Engineer: This site on an N-acetyltransferase from Bowmanella mixes aromatic and aliphatic side chains with charges of both signs. How does an antibody cover the greasy parts while giving the polar groups partners to replace the water they lose?

The target sequence, possibly a single domain, is: MDIRIRPYRADDVEPLYEAVRSSVVHLSTWLPWCSEAYACEDAKAWVQGAANAWQEGSDYRFVIVDRQSGRLLGGVGLNQITEQHKVGCLGYWVRSDAVGQGIAKRAAQLALNYGFTQLGLMRIEILVLVNNLASNKVAVSLGGRLEALQRNKLYHQGQLCDANCYAVIPQDLSL

The starting antibody Fv is: VH: EVQLQQSGPVLVKPGASVKISCKASGYTFTDHRMHWVRQSNGKSLEWIGRINPKTGLASYKHNFKDKASLTVDKSSSTAYMELHSLTSEDSAVYYCARAPLSYWGQGTTLTVSS VL: QAVVTQESALTTSPGETVTLTCRSSTGAVTEISNANWVQEKPDHLFTGLIAGASTRLPGVPARFSGSLIGDKAALTITGAQTEDEAIYFCALLWKLQKVFGGGTKLTVL

A model of the two together, with the target as the first chain:
């Protein structure tokens, strides 16, 4: 499947809601922002906030789309930007009916390239719940170096959870 | 209505420092970054830097890193730019502009005269 | 370093459609270049028109639109008016900075 990433548009609200809603069982297992309570208002707020965040330089949020059909497949983004240190954090998710096709890795590669070449970041971190074996494998496949186990790092399903911190720098990608 | 009111024109001698203010009103000051831009002799605009008023942290174009210092005062909703070691080449009109370059101050004319 | 290039001057007439362009020395201007358009009217009056290449900012007349055409950002004025005579600056995101073009002087005769 040939994919691309692009900034959110106003008409992405409904496709985003549908993608997340149809994927709640899978996404809520690992992603703190997703639960059975996910509503259309959450998708609207995310899409509206994406344009503002992009303009403010606080977050760079992309949709993942099928290049041929334009179907929304997931999200990828760079957040927690520390401009003076040139550091950011990578997040991604793929809709349940599109998993297992290397989409997360390919979208994350595109976002890393944007962060290093277009934004001039010098380090991008990937935080993954310790028990999320699939996401840990993706982080390694992106060239991420495991640098720390961070205790009580993420609040998820009513509990503080440990996370693995992977980091990628431009040398890891021959940039 | 969003307004950015800048301090008045300044005439100084070479080597001086000056502090330009930009008082914001009509919105929540900490919700938007503030850009600083200059225009020399009616020529193209030059981006100096921006500050996140929520954190007080700023970033600068490389050639302004030692020339400019950006700060904020949250209690007065005011952004400041201090310019150091002024030369005649720093004579310009200086603007604050709220992200995403939507609302601009009226400009502060700086003249550095020997 | 990125250099942003705009037409130095353009002339149009009331009621006509005119398009200003903005190109980058670093490659094609795309959605991720996050183009801004800003209007300067006489006496240093600056107003933001477009952000994110195509998003019209609050209070901006509907005749102003932003787009991407080929490898460039574009500002189109559909049905130009005499009060649209101004200098128009493009700014692009590069290395977490805003890089301004030289500005386009639009004359409406």
């Amino acid at each position: 499947m040939d994919i691309r990433i692009r900034p959110y548009r106003a008409d992405d609200v409904e496709p985003l809601y549908e993608a997340v809603r149809s994927s709640v069982v899978h996404l809520s297992t690992w992603l703190p922002w997703c639960s059975e309570a996910y509503a259309c208002e959450d998708a609207k707020a995310w899409v509206q906030g994406a344009a503002n965040a992009w303009q403010e330089g606080s977050d760079y949020r992309f949709v993942i789309v099928d290049r041929q059909s334009g179907r929304l497949l997931g999200g990828v983004g760079l957040n927690q930007i520390t401009e003076q240190h040139k550091v950011g954090c990578l997040g991604y998710w793929v809709r349940s009916d599109a998993v297992g096709q290397g989409i997360a890795k390919r979208a994350a590669q595109l976002a890393l390239n944007y962060g290093f070449t277009q934004l001039g970041l010098m380090r991008i971190e990937i935080l993954v719940l310790v028990n999320n074996l699939a996401s840990n494998k993706v982080a390694v496949s992106l060239g991420g170096r495991l640098e720390a186990l961070q205790r009580n790092k993420l609040y998820h399903q009513g509990q503080l959870c440990d996370a693995n911190c992977y980091a990628v720098i431009p040398q890891d990608l021959s940039l | 209505e969003v307004q950015l009111q800048q301090s008045g024109p300044v005439l100084v001698k070479p080597g001086a420092s000056v502090k330009i203010s930009c008082k914001a009103s009509g919105y929540t000051f900490t919700d938007h970054r503030m850009h600083w831009v200059r225009q020399s002799n009616g020529k193209s605009l030059e981006w100096i830097g921006r500050i996140n008023p929520k954190t007080g942290l700023a970033s600068y174009k490389h050639n302004f890193k030692d020339k400019a210092s950006l700060t904020v005062d949250k209690s007065s909703s005011t952004a400041y730019m201090e310019l150091h070691s002024l030369t005649s080449e720093d004579s310009a009109v200086y603007y604050c502009a709220r992200a995403p370059l939507s609302y601009w101050g009226q400009g502060t004319t700086l003249t550095v005269s020997s | 370093q990125a250099v942003v290039t705009q037409e130095s001057a353009l002339t149009t007439s009331p009621g006509e459609t005119v398009t200003l362009t903005c190109r980058s020395s670093t490659g094609a201007v795309t959605e991720i270049s996050n183009a801004n358009w800003v209007q300067e009217k006489p006496d240093h009056l600056f107003t933001g028109l477009i952000a994110g290449a195509s998003t019209r900012l609050p209070g901006v007349p509907a005749r102003f639109s932003g787009s991407l055409i080929g490898d460039k950002a574009a500002l189109t004025i559909t049905g130009a008016q005499t009060e649209d005579e101004a200098i128009y600056f493009c700014a692009l995101l590069w290395k977490l900075q805003k890089v301004f073009g030289g500005g386009t002087k639009l004359t409406v005769l």

Analyst: Every structure and outcome here comes from computational prediction, not measurement. HC and LC mean the antibody's heavy and light chains, each numbered sequentially. At the start, the LC meets target Pro7, Trp54, Tyr60, Tyr114 and Leu119, while the HC supplies polar partners for target Glu56 and Glu83.

Engineer: LC Lys98, in CDR-L3, has no steady contact with the target. With K98R, would the complex be more or less stable?

Analyst: More stable, the prediction says, so this becomes the best design so far. Arg98 grazes target Trp54 and Gln55, and LC Leu93 now rests against Trp54. Arginine keeps the charge but reaches farther, which may help settle the loop against that helix.

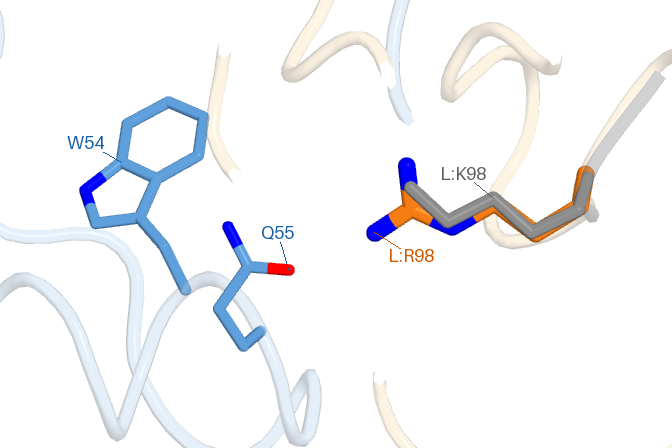
LC K98R, with the old side chain in gray, the new one in orange, and target Trp54 and Gln55 in blue. The close-ups each come from a single predicted structure, whose polar contacts are dashed; the description keeps to bonds found in a majority of the models.

Engineer: HC Asp31, in CDR-H1, just brushes target Glu56. Does D31G bind more tightly than the best design so far?

Analyst: No, it is predicted to bind far less tightly, and no reliable pose emerges. So little contact is at stake that I suspect the backbone: glycine may loosen the loop that presents HC His32 and Arg33.

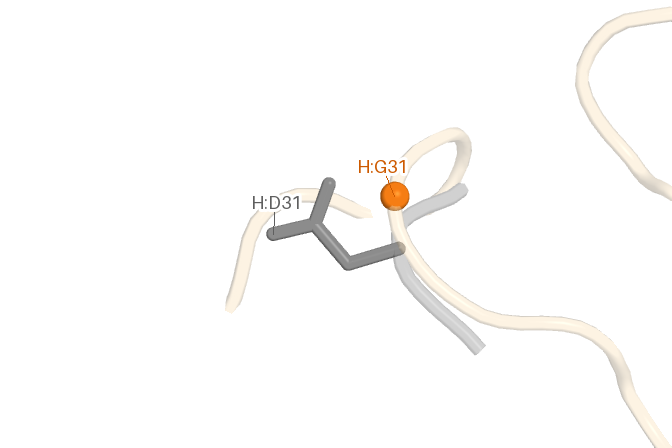
HC D31G, with no target residue near enough to draw.

Engineer: HC Thr55, in CDR-H2, makes no lasting target contact. Is T55D likely to make the binder stickier?

Analyst: Yes, it is predicted to be stickier, and it joins K98R in the best design so far. Asp55 makes no lasting contact either, so the contacts don't explain the gain.

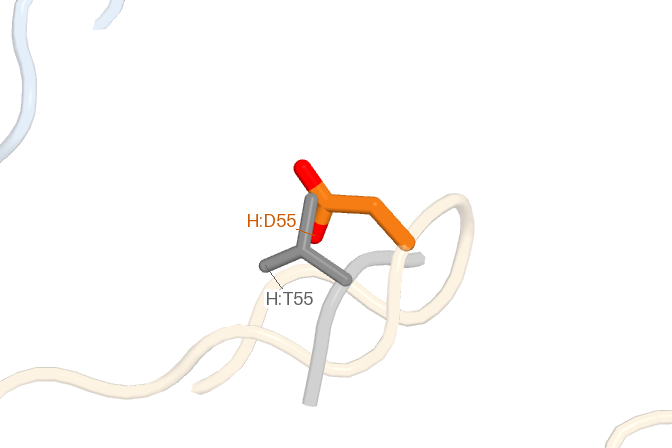
HC T55D, with no target residue within drawing range.

Engineer: Back to HC Asp31 and its faint touch on target Glu56. Will D31I let the binder engage more strongly?

Analyst: No, about as strongly in the model, so Asp stays. Ile31 brushes Glu56 just as lightly, suggesting that the charge here matters little.

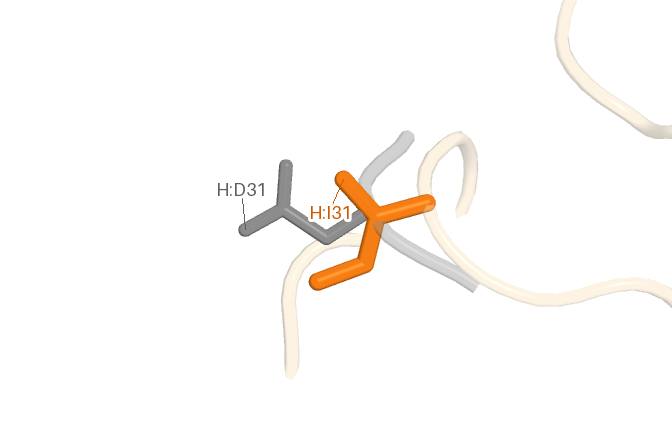
HC D31I, with no target residue close enough to show.

Engineer: HC Leu57, in CDR-H2, grazes target Gln84. How would you characterise the impact of L57F on the bound state?

Analyst: It is predicted to be severely destabilised, with no trustworthy placement of the antibody. A broad, rigid ring may not fit beside this target loop, where a more pliable side chain does.

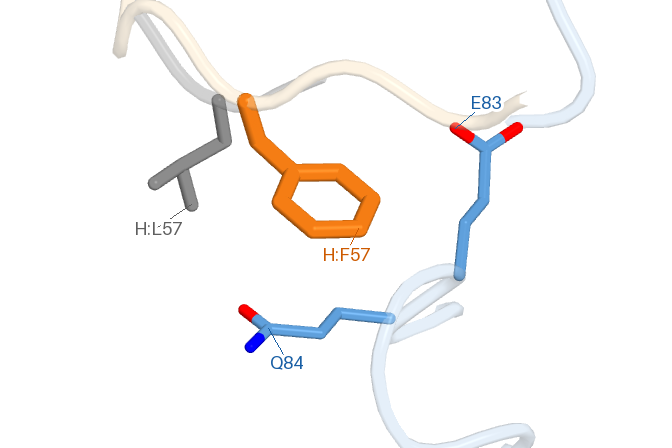
HC L57F beside target Glu83 and Gln84.

Engineer: HC Ser59, also in CDR-H2, lies against target Glu83 and hydrogen-bonds to it. Would S59G outcompete the best design so far?

Analyst: Plausibly not; the predictions look evenly matched, so Ser stays. Gly59 loses the hydrogen bond and only skims Glu83. HC Arg33 gains contact with target Ser58, while LC Leu93 loses target Leu119. The hydroxyl seems dispensable, perhaps because HC arginines already pair with Glu83.

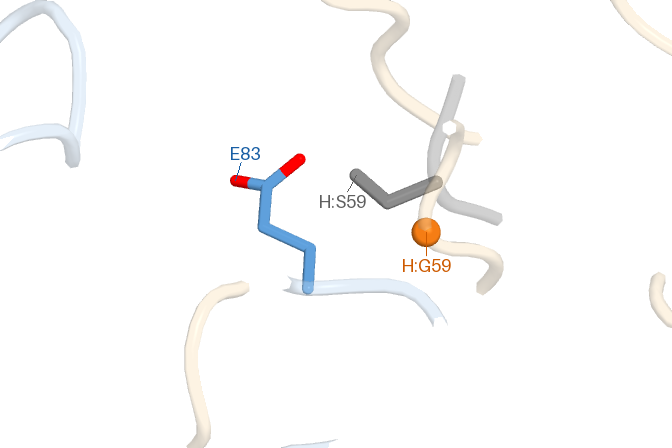
HC S59G beside target Glu83.

Engineer: LC Arg98 lightly touches target Trp54 and Gln55. If R98W went in, would the complex be more or less stable?

Analyst: Much less stable by prediction, and the model finds no convincing pose. Lysine and arginine are both flexible and positive. Tryptophan removes the charge and adds stiff bulk, and either change could be responsible.

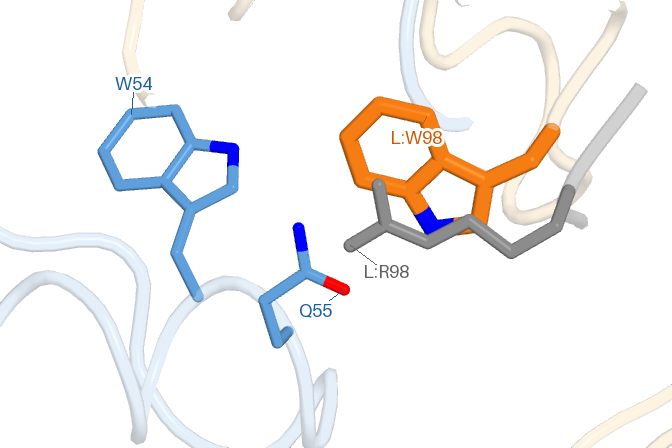
LC R98W with target Trp54 and Gln55.

Engineer: LC Asn34, in CDR-L1, sits against target Trp54 and hydrogen-bonds to Gln55. Does the N34F variant bind more tightly?

Analyst: No, far less tightly in the prediction, with no dependable binding geometry. Phenylalanine cannot replace the amide's hydrogen bond and probably crowds the helix. A nearby tryptophan doesn't guarantee room for another ring.

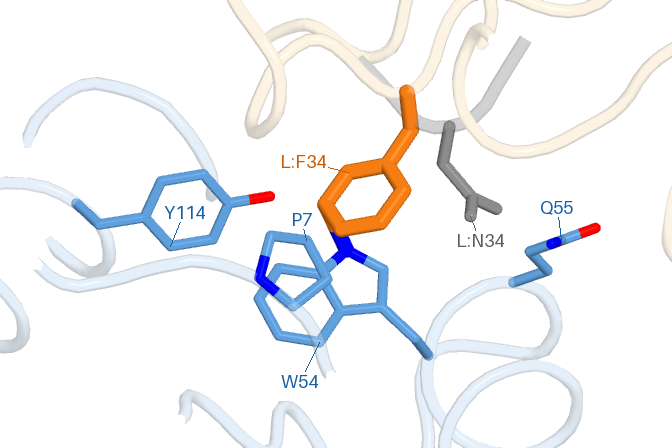
LC N34F amid target Pro7, Trp54, Gln55 and Tyr114.

Engineer: LC Ile32, in the same loop, nestles among target Pro7, Trp54, Phe62 and Tyr114, with a backbone hydrogen bond to Tyr114. Is I32M likely to make the binder stickier?

Analyst: Yes, the model expects it to be stickier, so I32M joins K98R and T55D in the best design so far. Met32 keeps all those contacts, and neighbouring LC Glu31 gains one with target Arg6. The unbranched chain probably moulds better to this aromatic pocket, where its polarisable sulfur is also well suited.

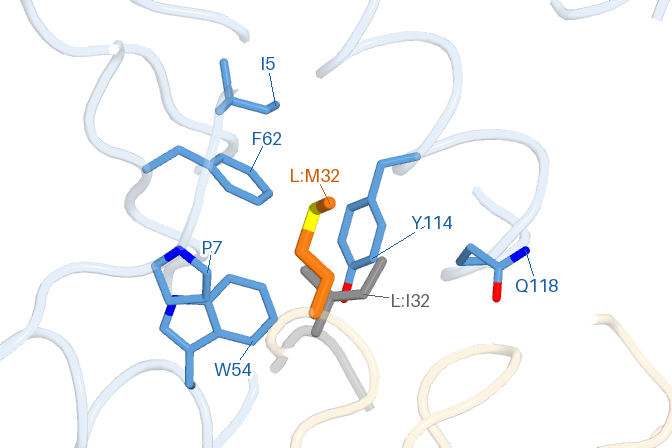
LC I32M among target Pro7, Trp54, Phe62 and Tyr114.

Engineer: LC Leu96, in CDR-L3, contacts target Tyr60, Ile81, Glu83 and Leu119, and its backbone hydrogen-bonds to that of Leu119. Will L96P let the binder engage more strongly?

Analyst: No, predicted engagement is far weaker, and the pose becomes uncertain. Proline has no backbone NH to donate, restricts the loop's shape and lacks leucine's reach. Any of these could undo this contact.

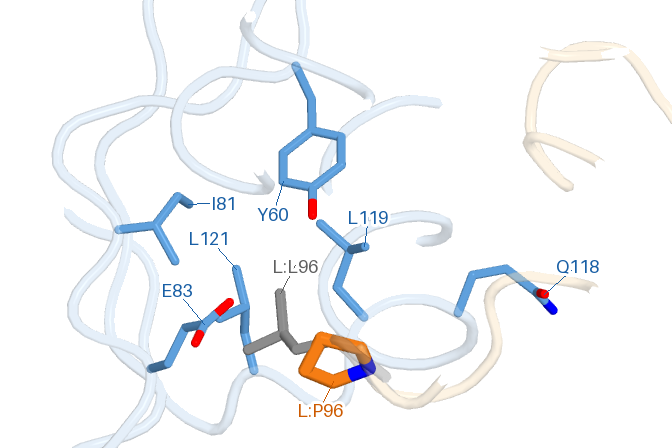
LC L96P near target Tyr60, Ile81, Glu83 and Leu119.

Engineer: LC Ala51, a framework residue, rests against target Gln55. What does A51L do to the bound state?

Analyst: Its computed stability is essentially unaltered, so Ala stays. Leu51 still meets Gln55, and LC Arg98 gains a hydrogen bond to that glutamine. There seems to be room here, but little reward for extra hydrocarbon beside a polar partner.

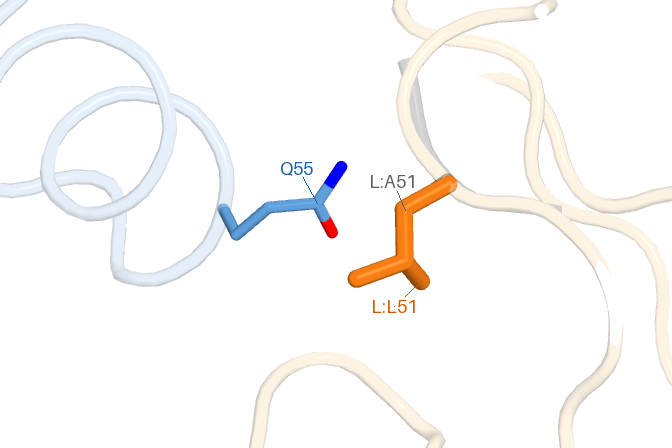
LC A51L next to target Gln55.

Engineer: HC Asp31 still only skims target Glu56. Would D31S outcompete the best design so far?

Analyst: Plausibly not; they are predicted to be level, and Asp remains. Ser31 skims Glu56 too, and HC Ser59 settles against target Glu83. Acidic, greasy and small polar residues all serve at position 31, which fits the idea that glycine's problem is flexibility.

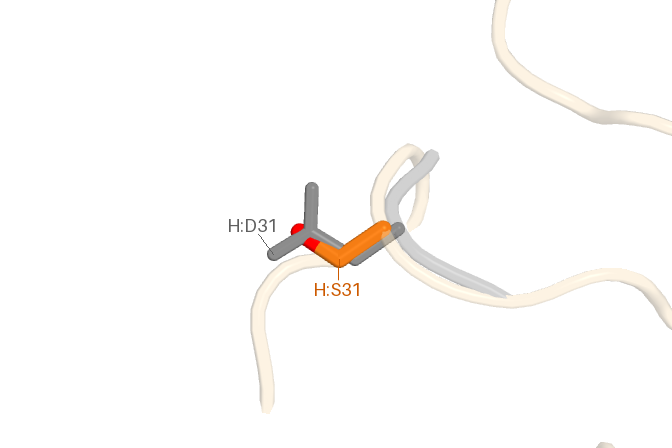
HC D31S, with no target residue near enough to appear.

Engineer: LC Leu93, in CDR-L3, lies against target Trp54, Tyr60 and Leu119. Would L93F make the complex more or less stable?

Analyst: Far less stable, according to the model, which cannot place the antibody with confidence. Both residues are hydrophobic, so shape is the likely issue: leucine seems to fill a space too snug for a flat ring.

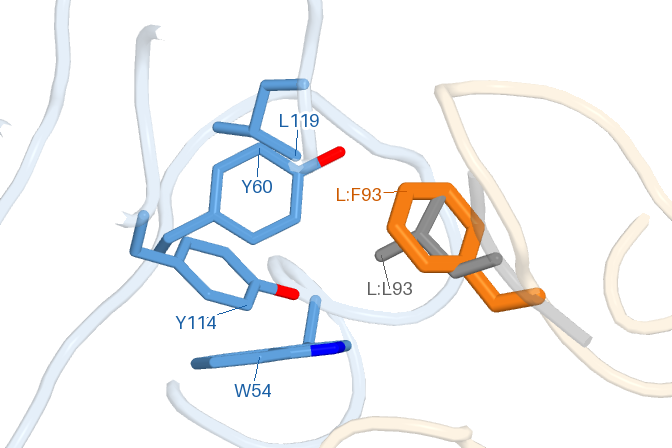
LC L93F surrounded by target Trp54, Tyr60, Tyr114 and Leu119.

Engineer: HC Leu57 has only that glancing contact with target Gln84. Does L57Q bind more tightly than the best design so far?

Analyst: No, about as tightly by prediction, so Leu stays. Gln57 brushes target Thr82, Glu83 and Gln84. Elsewhere, LC Glu31 loses its salt bridge to target Arg4 and its contact with Arg6, and LC Leu96 loses target Ile81. Since leucine and glutamine both fit, phenylalanine's trouble probably comes from shape more than polarity.

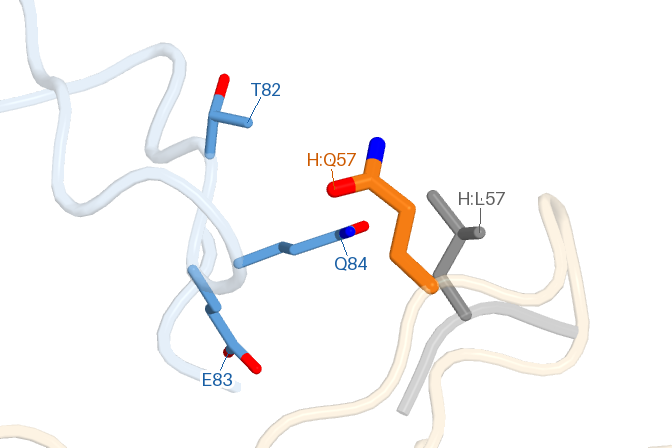
HC L57Q alongside target Thr82, Glu83 and Gln84.

Engineer: Return to LC Ala51, against target Gln55. Is A51T likely to make the binder stickier?

Analyst: No, predicted stickiness is about unchanged, and Ala is kept. Thr51 holds the Gln55 contact, but LC Asn34 loses its hydrogen bond there. HC Arg33 gives up some contact with target Glu56 and meets Ser58, while HC Arg50 hydrogen-bonds to the backbone of target Gly57. These shifts appear to cancel.

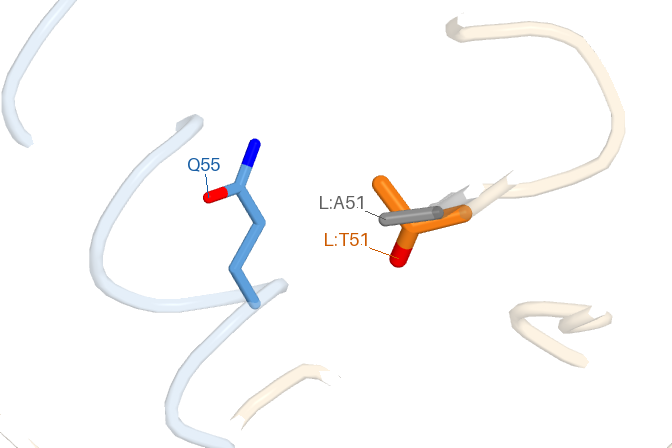
LC A51T next to target Gln55.

Engineer: HC Arg33, in CDR-H1, lies against target Glu56, shares hydrogen bonds with it involving both backbones, and forms salt bridges to Glu56 and Glu83. Will R33K let the binder engage more strongly?

Analyst: No, about as strongly in the prediction, so Arg stays. Lys33 keeps everything except the Glu56 salt bridge. HC Arg50 gains a hydrogen bond to the backbone of target Gln55, while LC Leu93 loses target Trp54 and Tyr60, and LC Leu96 loses Ile81. Either long, positive side chain seems adequate between these acids.

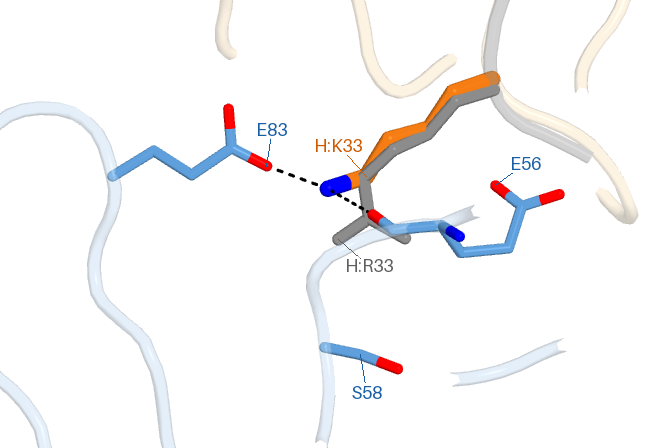
HC R33K with target Glu56, Ser58 and Glu83.

Engineer: HC Ala58, in CDR-H2, has no persistent target contact. How does A58L affect the bound state?

Analyst: It is predicted to be destabilised, so Ala stays. Leu58 grazes target Glu83 and Gln84, and HC Ser59 rests against Glu83, but HC His32 loses its hydrogen bond to target Glu56. The added bulk may nudge the HC out of position for little return.

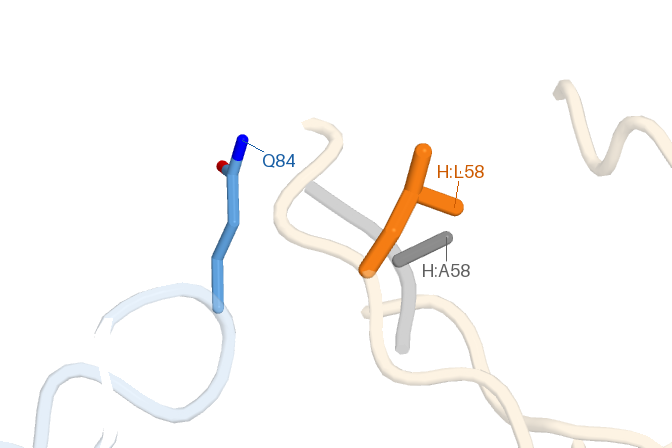
HC A58L near target Gln84.

Engineer: Which design comes out best overall?

Analyst: The one carrying LC K98R, HC T55D and LC I32M. It is predicted to bind far better than the start, with a confidently modelled interface.

Its sequence is: VH: EVQLQQSGPVLVKPGASVKISCKASGYTFTDHRMHWVRQSNGKSLEWIGRINPKDGLASYKHNFKDKASLTVDKSSSTAYMELHSLTSEDSAVYYCARAPLSYWGQGTTLTVSS VL: QAVVTQESALTTSPGETVTLTCRSSTGAVTEMSNANWVQEKPDHLFTGLIAGASTRLPGVPARFSGSLIGDKAALTITGAQTEDEAIYFCALLWKLQRVFGGGTKLTVL

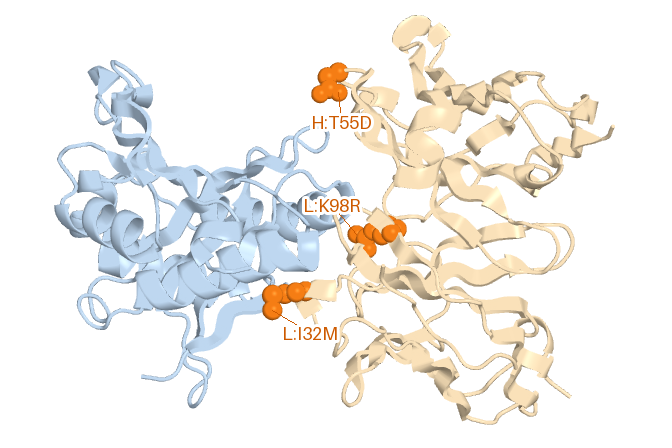
The final complex, with the target in pale blue, the binder in pale orange, and side chains that differ from the start as orange spheres.

Engineer: So what does this target want from a binder?

Analyst: The predictions favor well-fitted aliphatic side chains against its aromatic surface. That means methionine at LC 32 among target Pro7, Trp54, Phe62 and Tyr114, and leucines at LC 93 and 96 against target Tyr60 and Leu119. Backbone hydrogen bonds from LC Met32, Lys95 and Leu96 tie those loops to the target helix carrying Tyr114, Gln118 and Leu119.

Around that core, they favor polar partners. LC Asn34 and Asn36 hydrogen-bond to target Gln55, and LC Glu31 pairs with target Arg4 and Arg9. HC His32 and a positive residue at HC 33 meet target Glu56, while that residue and HC Arg50 pair with target Glu83. Arginine at LC 98 and aspartate at HC 55 are also preferred, though neither holds the target firmly in the final model.

LC 51 and HC 59 tolerate the edits tried without predicted gain, as does HC 31 apart from glycine. The predictions argue against that glycine, proline at LC 96, leucine at HC 58, and the aromatic rings tried at LC 34, 93 and 98 and HC 57. This surface appears to reward close fit more than added bulk.